Single and paired substitutions in a three-helix minibinder against bacterial FabZ

The binder covers a mostly nonpolar patch of the target, built from two helix segments, two neighbouring strands and the loops that join them, with a few acidic side chains at its edges. The target is 3-hydroxyacyl-[acyl-carrier-protein] dehydratase FabZ, an enzyme of bacterial fatty acid synthesis. Nothing here was tested at the bench: the structures, like every effect on binding, are computed predictions.

Target sequence: MSESEVNIDNNPMQPGYDIKSIMERIPHRYPFLLVDRVIEWRLNDKLIAIKNVSMNEPFFEGHFPRNPVMPGVLIMEALAQASALLWVQESNPDALFYFAGMENVRFKRPVVPGDQLILETKLKRVIRGFAKFEVKAMVGTEVAAEAELMCAYRT

Starting binder sequence: GSEIAREIERLVEKIIRQLREKYGPDSAEPEEFLRFLARIARRNPKWKRVILRILRIAEEHPELLFAQ

The predicted pose of the binder on its target:
């Protein structure tokens, strides 16, 4: 397999998994689109995505000027965006996806420039426009954050 | 519109007051991040709704504004 081909074997970009496909499915845009690529998707079950964290992230201007650490609120927002990708099956620009609640939130290490976040979300329950997700953000083999998210989706 | 912009400013000031009351001098870094969000909202009006959503999360969970 040539490395010049689209969807090269070293983490291939499949149709529906790339940034253009993500932008078609959720309304978030720079600087608050926090998912770069989907790498695993099992319908109605789980999704794994990535967010590359670089020194050029705009939120590092304010968090913090001498100590760049990704804000926990934005780590949770990234996990919610991954959960929206798992739950929302078709593009709808008028759709609204909200945090409705969080439980059992734990942060286990800071996320800093140079980290690649692996954003894992598993759909646990769906109740009339609400869904509960188990979520985890990892750097390599280390858990950086985990939580249970309750999200609402409205069209 | 202008109502969302006013809500952002009110919420930022409310959260800053709450952080100062609860955390004292340790609130300085989270305050800088909140001011950064307000600055983005002023410069790029199309982000007002996203920023308001982030601020609502931070209001309910202020610990998320800290480094861990």
């Amino acid at each position: 397999m040539s490395e010049s081909e689209v969807n090269i074997d070293n983490n291939p970009m499949q149709p529906g998994y790339d940034i253009k496909s993500i932008m078609e499915r959720i309304p978030h845009r720079y600087p608050f689109l926090l998912v770069d690529r989907v790498i695993e998707w099992r319908l109605n079950d789980k999704l794994i995505a990535i967010k590359n964290v670089s020194m050029n992230e705009p939120f590092f201007e304010g968090h913090f000027p001498r100590n760049p650490v990704m804000p926990g609120v934005l780590i949770m927002e990234a996990l919610a965006q991954a959960s929206a990708l798992l739950w929302v099956q078709e593009s709808n620009p008028d759709a609204l996806f909200y945090f409705a609640g969080m439980e059992n939130v734990r942060f286990k290490r800071p996320v800093v420039p140079g980290d690649q976040l692996i954003l894992e979300t598993k759909l646990k329950r769906v109740i009339r426009g609400f869904a509960k997700f188990e979520v985890k953000a990892m750097v390599g083999t280390e858990v950086a954050a985990e939580a249970e998210l309750m999200c609402a989706y409205r069209t | 519109g202008s109502e969302i912009a006013r809500e952002i400013e009110r919420l930022v000031e409310k959260i800053i007051r709450q952080l100062r009351e609860k955390y004292g001098p340790d609130s300085a870094e989270p305050e800088e991040f909140l001011r950064f969000l307000a600055r983005i909202a002023r410069r790029n009006p199309k982000w007002k709704r996203v920023i308001l959503r982030i601020l609502r999360i931070a209001e309910e969970h202020p610990e998320l504004l800290f480094a861990q």

On the target, loop residues His28 to Phe32 and His63 to Pro71 flank helix residues Pro58 to Gly62 and Gly72 to Glu77, while Phe97 to Phe99, Met102 and Phe107 line the strand side. Phe32 is the most heavily used contact. The binder, 68 residues long, meets this surface with its second helix (Glu29 to Ile40), its third helix (Trp47 to Ile57) and its C-terminal loop (His61 to Gln68). Each design below changes one or two binder residues in the baseline, the best design so far. A substitution is carried forward only when the design improves on that baseline.

The first design carries p.Ala67Val. Binder Ala67 lies in the C-terminal loop, where its small side chain rests against target Val69. Predicted binding is essentially unchanged, and the baseline keeps alanine. Val67 still meets Val69 and also reaches target Phe64. The added nonpolar surface is probably too slight, or too exposed, to matter.

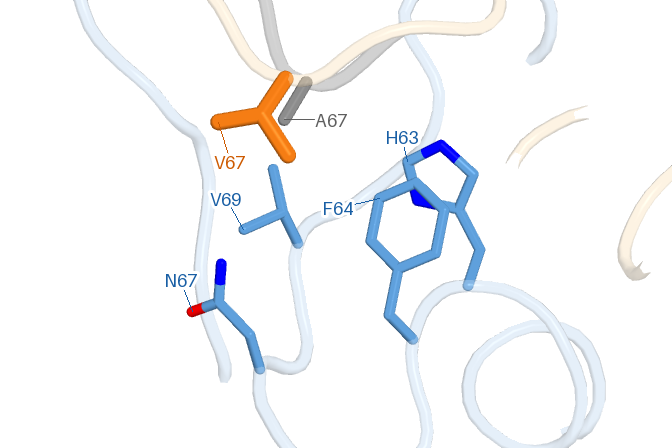
Close-up of p.Ala67Val, with the old side chain in gray, the new one in orange and target residues His63, Phe64, Asn67 and Val69 in blue. Dashes in these pictures mark polar contacts in a single prediction; the text follows the consensus of the predictions, so the two can differ.

Next comes p.Arg39His, on the second helix. Arg39 forms a salt bridge with target Glu61. The design shows a predicted loss, so arginine stays. His39 makes no lasting contact with the target. Histidine is shorter than arginine and mostly uncharged at neutral pH, which likely explains why the acidic partner is left unanswered.

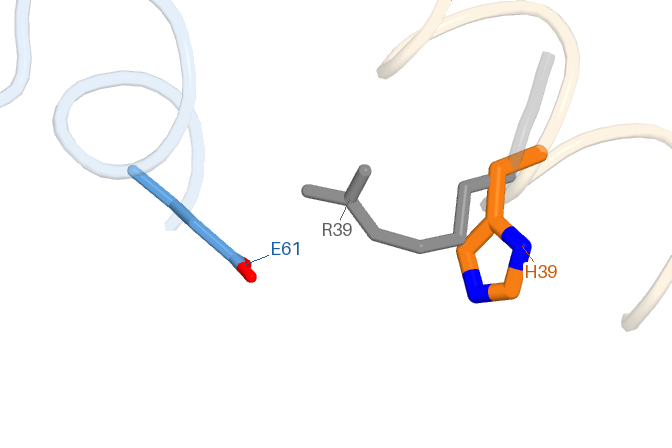
Close-up of p.Arg39His beside target Glu61.

The design with p.Trp47Thr alters the start of the third helix. Trp47 spreads over target Arg29, Tyr30, Pro31 and Phe32. The result is a large predicted gain, and Thr47 enters the baseline. Threonine touches only Phe32, so the contacts by themselves do not explain the improvement. One inference is that the bulky indole fitted this loop poorly and that a smaller side chain relieves the strain.

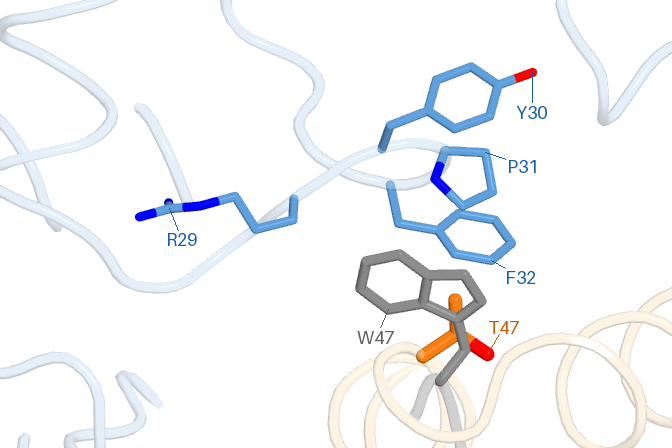
Close-up of p.Trp47Thr with target residues Arg29, Tyr30, Pro31 and Phe32.

Two substitutions are then made together, p.Glu29Trp on the second helix and p.His61Tyr in the C-terminal loop. Glu29 lies against target Phe64, and His61 against target Met102. The pair brings a predicted loss, and neither is kept. Trp29 finds no stable partner on the target, whereas Tyr61 stays on Met102 and its side chain adds a hydrogen bond to that residue's backbone. The lost contact at position 29 may outweigh the new bond, but the pair cannot be separated.

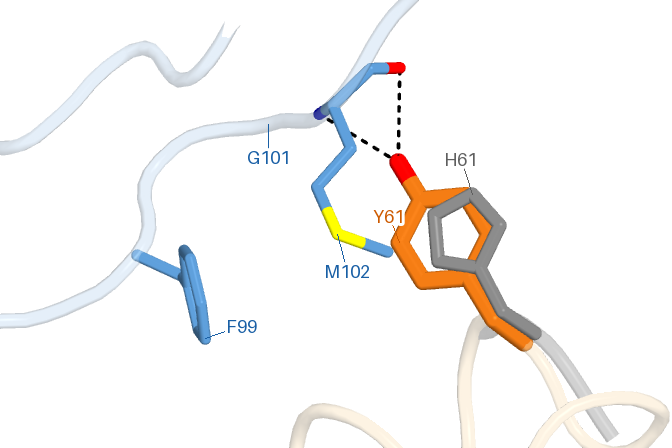
Close-up of p.His61Tyr with target residues Phe99, Gly101 and Met102.

The design p.Ile54Tyr probes the middle of the third helix, where Ile54 is buried against target Phe32, Val73 and Leu74. There is a large predicted loss, and isoleucine is retained. Tyr54 still reaches Phe32 and Leu74 and gains Glu77, but gives up Val73. On the neighbouring helix, binder Phe33 loses its contacts with target Gly62 and Leu74. The larger, partly polar ring probably crowds a nonpolar pocket.

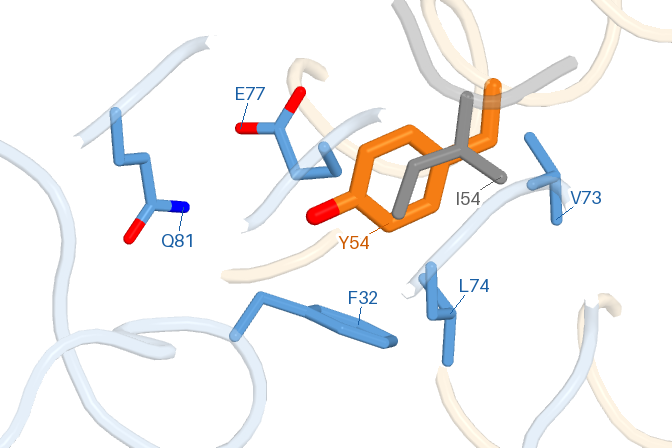
Close-up of p.Ile54Tyr with target residues Phe32, Val73, Leu74, Glu77 and Gln81.

In p.Phe33Met, the residue replaced is an aromatic one on the second helix that sits among target Gly62, His63, Pro71 and Leu74. Predicted binding drops by a large margin, and the baseline is unchanged. Met33 keeps every one of these contacts except Gly62. Since most of the contact list survives, the loss more likely reflects the missing aromatic ring, which a flexible, linear side chain does not replace.

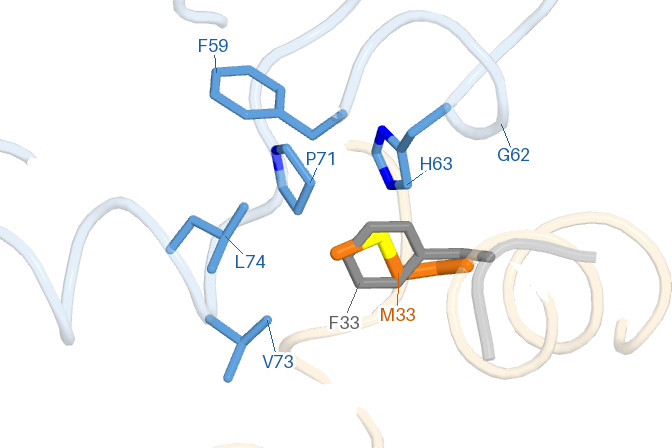
Close-up of p.Phe33Met with target residues Phe59, Gly62, His63, Pro71, Val73 and Leu74.

The design p.Leu65Ala returns to the C-terminal loop. Leu65 is held to target His63 by a hydrogen bond from its own backbone. A predicted loss follows, and leucine stays. Ala65 keeps that backbone bond, so the cost probably comes from trimming the nonpolar side chain, although the model lists no firm packing for it.

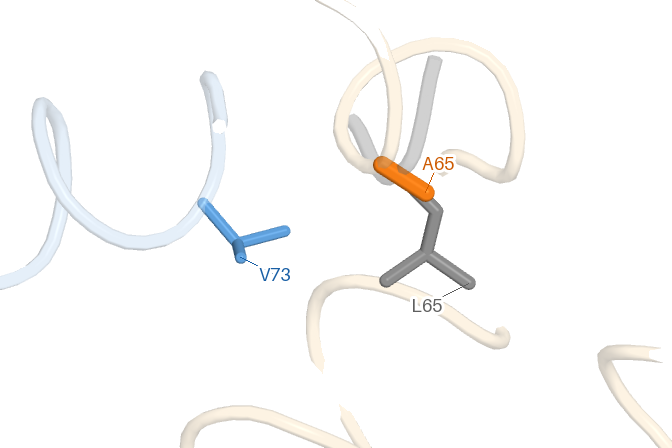
Close-up of p.Leu65Ala beside target Val73.

One position earlier, p.Leu64Ile exchanges two side chains of equal size and similar greasiness. Leu64 pairs backbone to backbone with target Gly72 and Val73, and its side chain covers Gly72, Val73, Met102 and Phe107. The exchange gives a predicted loss and is dropped. Ile64 retains the backbone pairing and all the packing but that on Gly72. The difference in branching, and so in shape, is the likeliest cause.

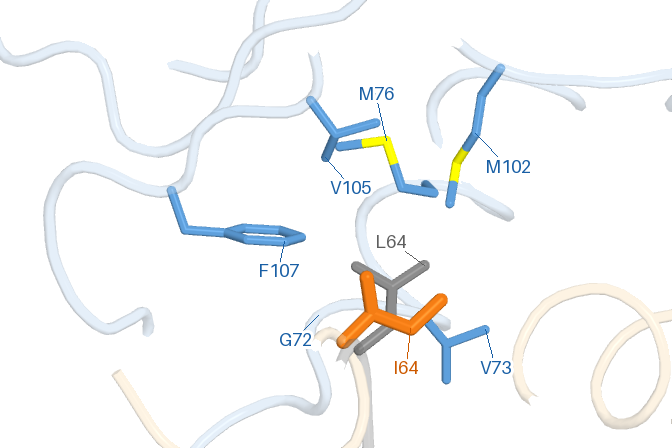
Close-up of p.Leu64Ile with target residues Gly72, Val73, Met76, Met102, Val105 and Phe107.

Two acidic residues are introduced at once by p.Ile54Glu and p.Gln68Glu. Ile54 sits on target Phe32, Val73 and Leu74, and Gln68, near the end of the C-terminal loop, rests on target Phe107. The outcome is a large predicted loss, with both substitutions discarded. The model cannot place either new side chain reliably. A negative charge at position 54 would face nonpolar residues with target Glu77 nearby, a plausible source of trouble, but the share due to position 68 is unknown.

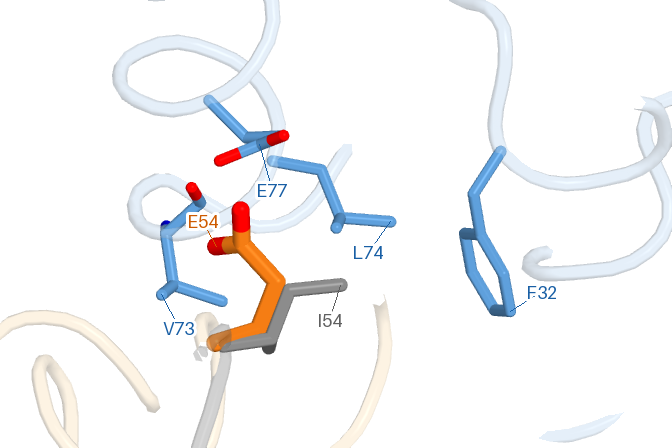
Close-up of p.Ile54Glu, laid onto the earlier design's pose, with target residues Phe32, Val73, Leu74 and Glu77.

The design carrying p.Leu65Ala together with p.Ala67Gly thins out the same loop twice. Leu65 contributes its backbone hydrogen bond to target His63, and Ala67 lightly grazes His63, Phe64 and Val69. Binding is again predicted to weaken, and the baseline stands. This time the backbone bond is gone, and both new residues make only passing contact. Less side chain and a more flexible glycine probably leave the loop poorly anchored, though the two effects are not isolated from each other.

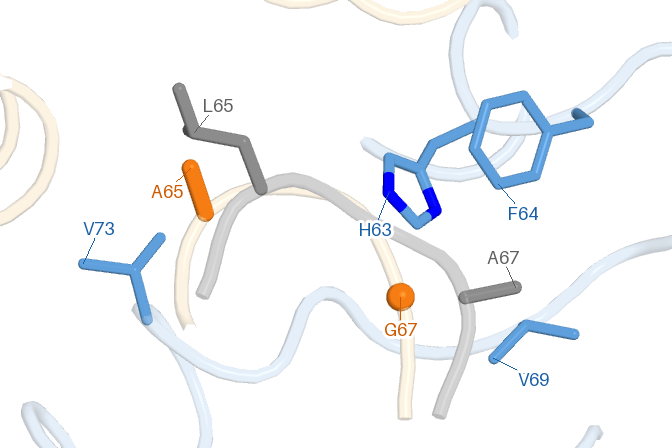
Close-up of p.Leu65Ala and p.Ala67Gly with target residues His63, Phe64, Val69 and Val73.

With p.Leu65Asn, the leucine that bonds through its backbone to target His63 becomes a polar residue of similar size. This too is a predicted loss, and Leu65 remains. Asn65 no longer makes the backbone bond and only brushes His63 and Val73. An amide is likely a poor substitute for a nonpolar side chain beside valine.

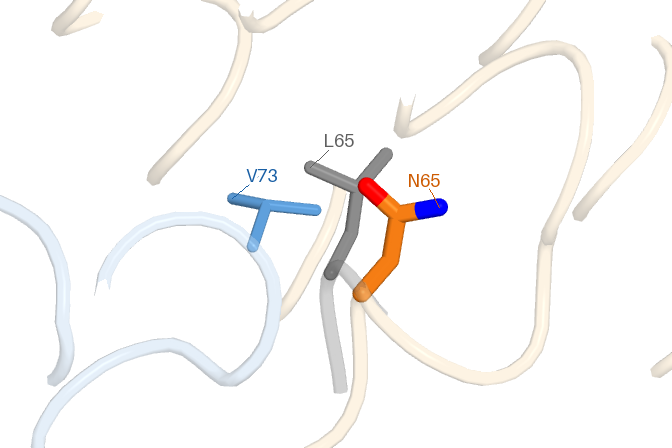
Close-up of p.Leu65Asn beside target Val73.

The substitution p.Leu64Arg puts a positive charge where Leu64 pairs with the backbone of target Gly72 and Val73 and packs over Met102 and Phe107. A large predicted loss results, and the design is set aside. No dependable placement is found for Arg64. A long charged side chain would be costly to bury among these nonpolar residues, which is the probable reason.

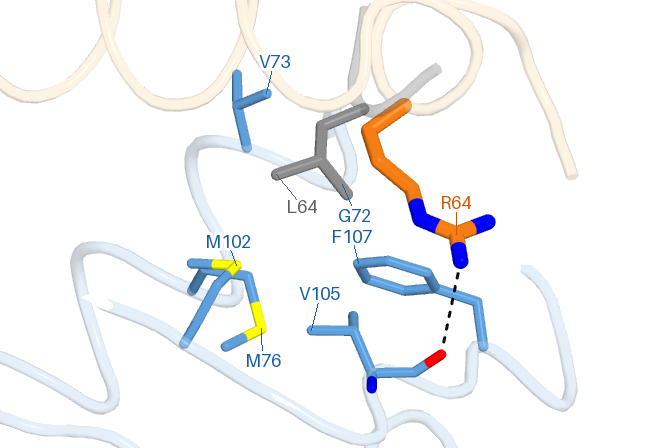
Close-up of p.Leu64Arg with target residues Gly72, Val73, Met76, Met102, Val105 and Phe107.

Another pair follows, p.Glu29Met on the second helix and p.Arg49Gly on the third. Glu29 contacts target Phe64, and Arg49 makes slight contact with target Leu96. The combination shows a predicted loss, so the baseline keeps both original residues. Met29 still covers Phe64, while Gly49 touches nothing steadily. The contacts offer no clear explanation, and the two changes remain entangled.

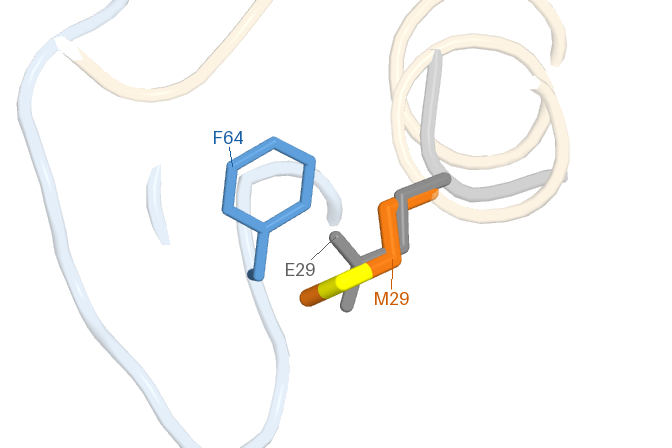
Close-up of p.Glu29Met beside target Phe64.

The design p.Leu37Ile makes another conservative exchange, on the face of the second helix that meets target Phe32. Predicted binding declines, and leucine is kept. Ile37 rests on Phe32 just as Leu37 does, so the contacts do not account for the decline. A small mismatch in side-chain shape is possible.

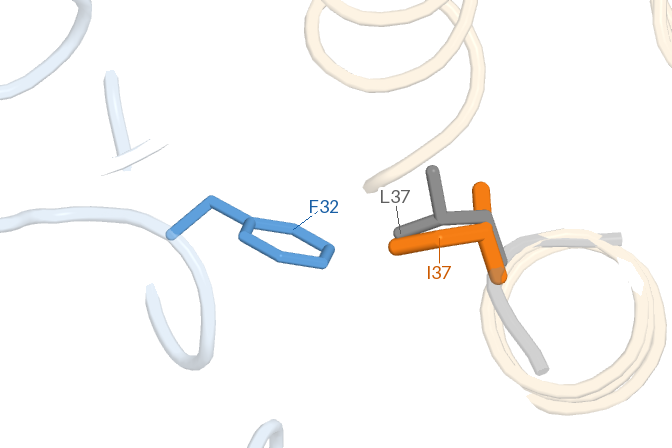
Close-up of p.Leu37Ile beside target Phe32.

Position 37 changes again in p.Leu37Trp, now alongside p.Asn44Thr in the loop between the second and third helices. Leu37 packs against target Phe32, and Asn44 skims Tyr30 and Pro31. Together they produce a large predicted loss, and neither is carried forward. Trp37 covers Phe32 and also Leu74, yet binder Phe33 loses Leu74 and binder Phe36 loses Gly62. Thr44 has no lasting contact. The oversized indole probably displaces its neighbours, with an unknown contribution from position 44.

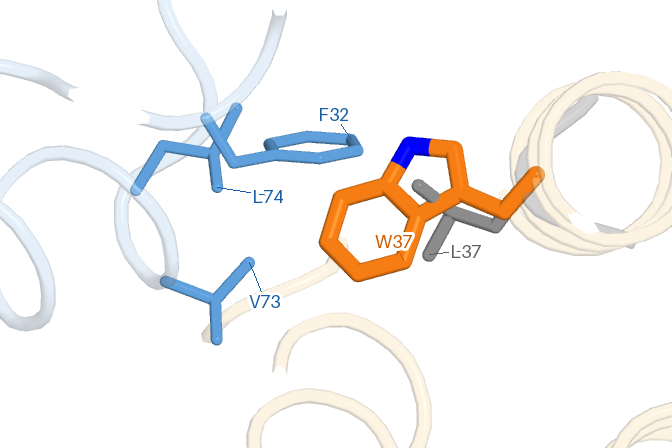
Close-up of p.Leu37Trp with target residues Phe32, Val73 and Leu74.

The design p.Ile54Leu revisits the pocket formed by target Phe32, Val73 and Leu74, where Ile54 packs. It yields a predicted gain, and Leu54 joins Thr47 in the baseline. Leucine holds Phe32 and Leu74, exchanges Val73 for Glu77, and stays wholly nonpolar. Tyr54 had the same contact list, so the contacts cannot be the whole story. Leucine's smaller size and lack of a polar group probably suit the pocket better.

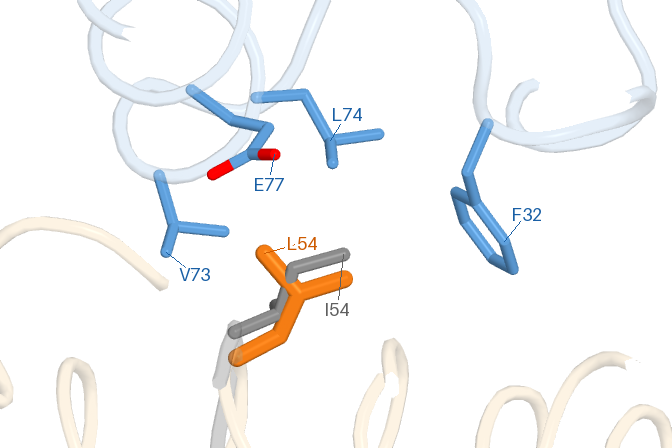
Close-up of p.Ile54Leu with target residues Phe32, Val73, Leu74 and Glu77.

In p.Ala67Pro, the loop alanine that lightly touches target His63, Phe64 and Val69 gives way to a ring-closed residue. The design registers a predicted loss, and Ala67 stays. Pro67 settles on Phe64, and elsewhere binder Arg53 forms a salt bridge with target Glu77. These apparent benefits do not rescue the design. Proline restricts the backbone, which may disturb the loop.

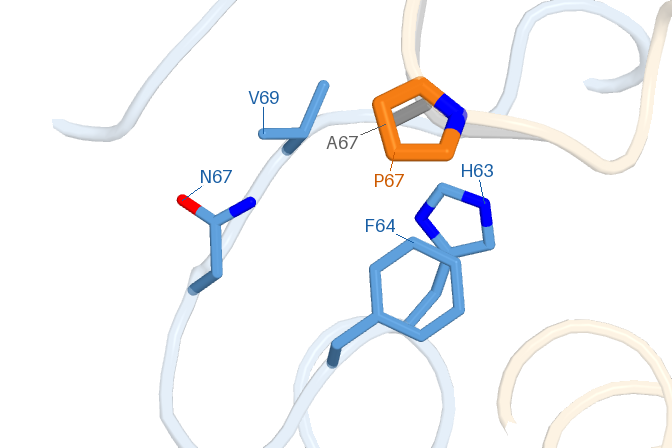
Close-up of p.Ala67Pro with target residues His63, Phe64, Asn67 and Val69.

Then p.Phe36Gly and p.His61Lys are combined. Phe36, on the second helix, covers target Phe59, Glu61 and Gly62, and His61 packs against Met102. There is a large predicted loss, and both original residues are retained. Gly36 leaves its part of the surface uncovered, while Lys61 still lies on Met102. The missing aromatic ring is the likelier culprit, but the pairing prevents a firm assignment.

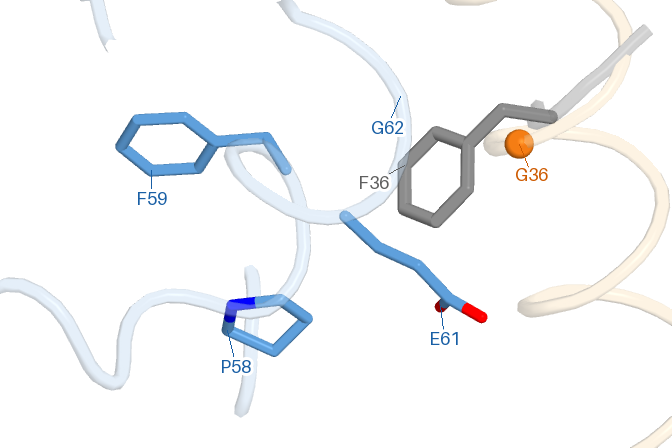
Close-up of p.Phe36Gly with target residues Pro58, Phe59, Glu61 and Gly62.

The next design joins p.Phe36Trp to p.Asn44Tyr. Phe36 covers target Phe59, Glu61 and Gly62, and Asn44 only glances off Pro31. The pair brings a predicted gain, and both substitutions enter the baseline. Trp36 keeps the old contacts, extends to Phe32 and Pro58, and hydrogen-bonds with Glu61. Tyr44 packs on Tyr30 and Pro31. Arg53 also bridges to Glu77, as it does in two weaker designs. Broader aromatic cover is the likely reason, with the credit shared between the two positions.

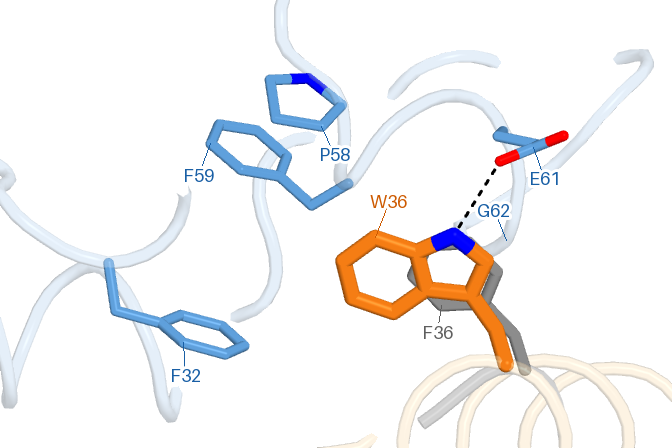
Close-up of p.Phe36Trp with target residues Phe32, Pro58, Phe59, Glu61 and Gly62.

This baseline is the best design overall. It carries p.Trp47Thr, p.Ile54Leu, p.Phe36Trp and p.Asn44Tyr, and shows a large predicted gain over the starting binder.

Final binder sequence: GSEIAREIERLVEKIIRQLREKYGPDSAEPEEFLRWLARIARRYPKTKRVILRLLRIAEEHPELLFAQ

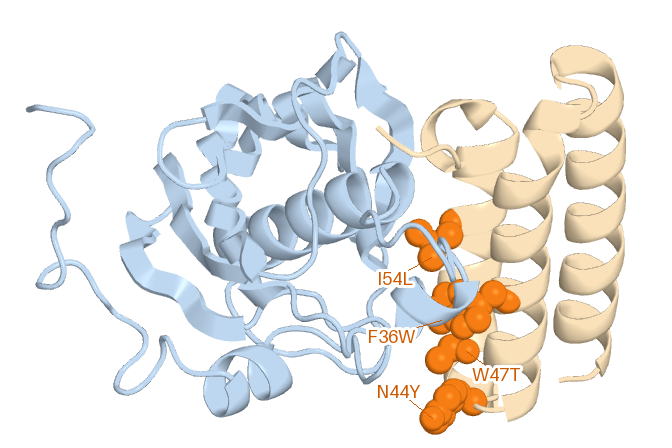
The whole final complex, with the target in pale blue, the binder in pale orange and the side chains that differ from the start as orange spheres.

Taken together, the predictions favor a binder that surrounds target Phe32 with well-fitted nonpolar side chains. Leucine is preferred at position 37, over isoleucine and, in a paired design, tryptophan. At position 54 leucine is favored over isoleucine, and tyrosine fares badly; glutamate also does, though it was tried only with a second change. At position 47 a small threonine is strongly preferred to tryptophan, so more contact is not always better.

Toward target Phe59 to Pro71, the second helix calls for aromatic residues. Phe33 should not become methionine, and position 36 appears to want a large ring, tryptophan in the best design, although both substitutions there came with a partner. Arginine at position 39 is worth keeping opposite target Glu61. Tyrosine at position 44 accompanies a gain, but its own share is unknown.

In the C-terminal loop, Leu64 is the anchor: its backbone pairs with target Gly72 and Val73 while its side chain covers nonpolar neighbours. Even isoleucine is disfavored there, and arginine far more so. Leucine is also preferred at position 65, over alanine and asparagine. Position 67 accepts alanine or valine equally, but not proline. Changes at positions 29, 61 and 68 appear only in weaker paired designs, so keeping Glu29, His61 and Gln68 is the cautious choice rather than a proven need.

What to avoid, on these predictions, is charge in the nonpolar pockets, bulk where the fit is already close, and loss of the side chains that cover the target's nonpolar surface.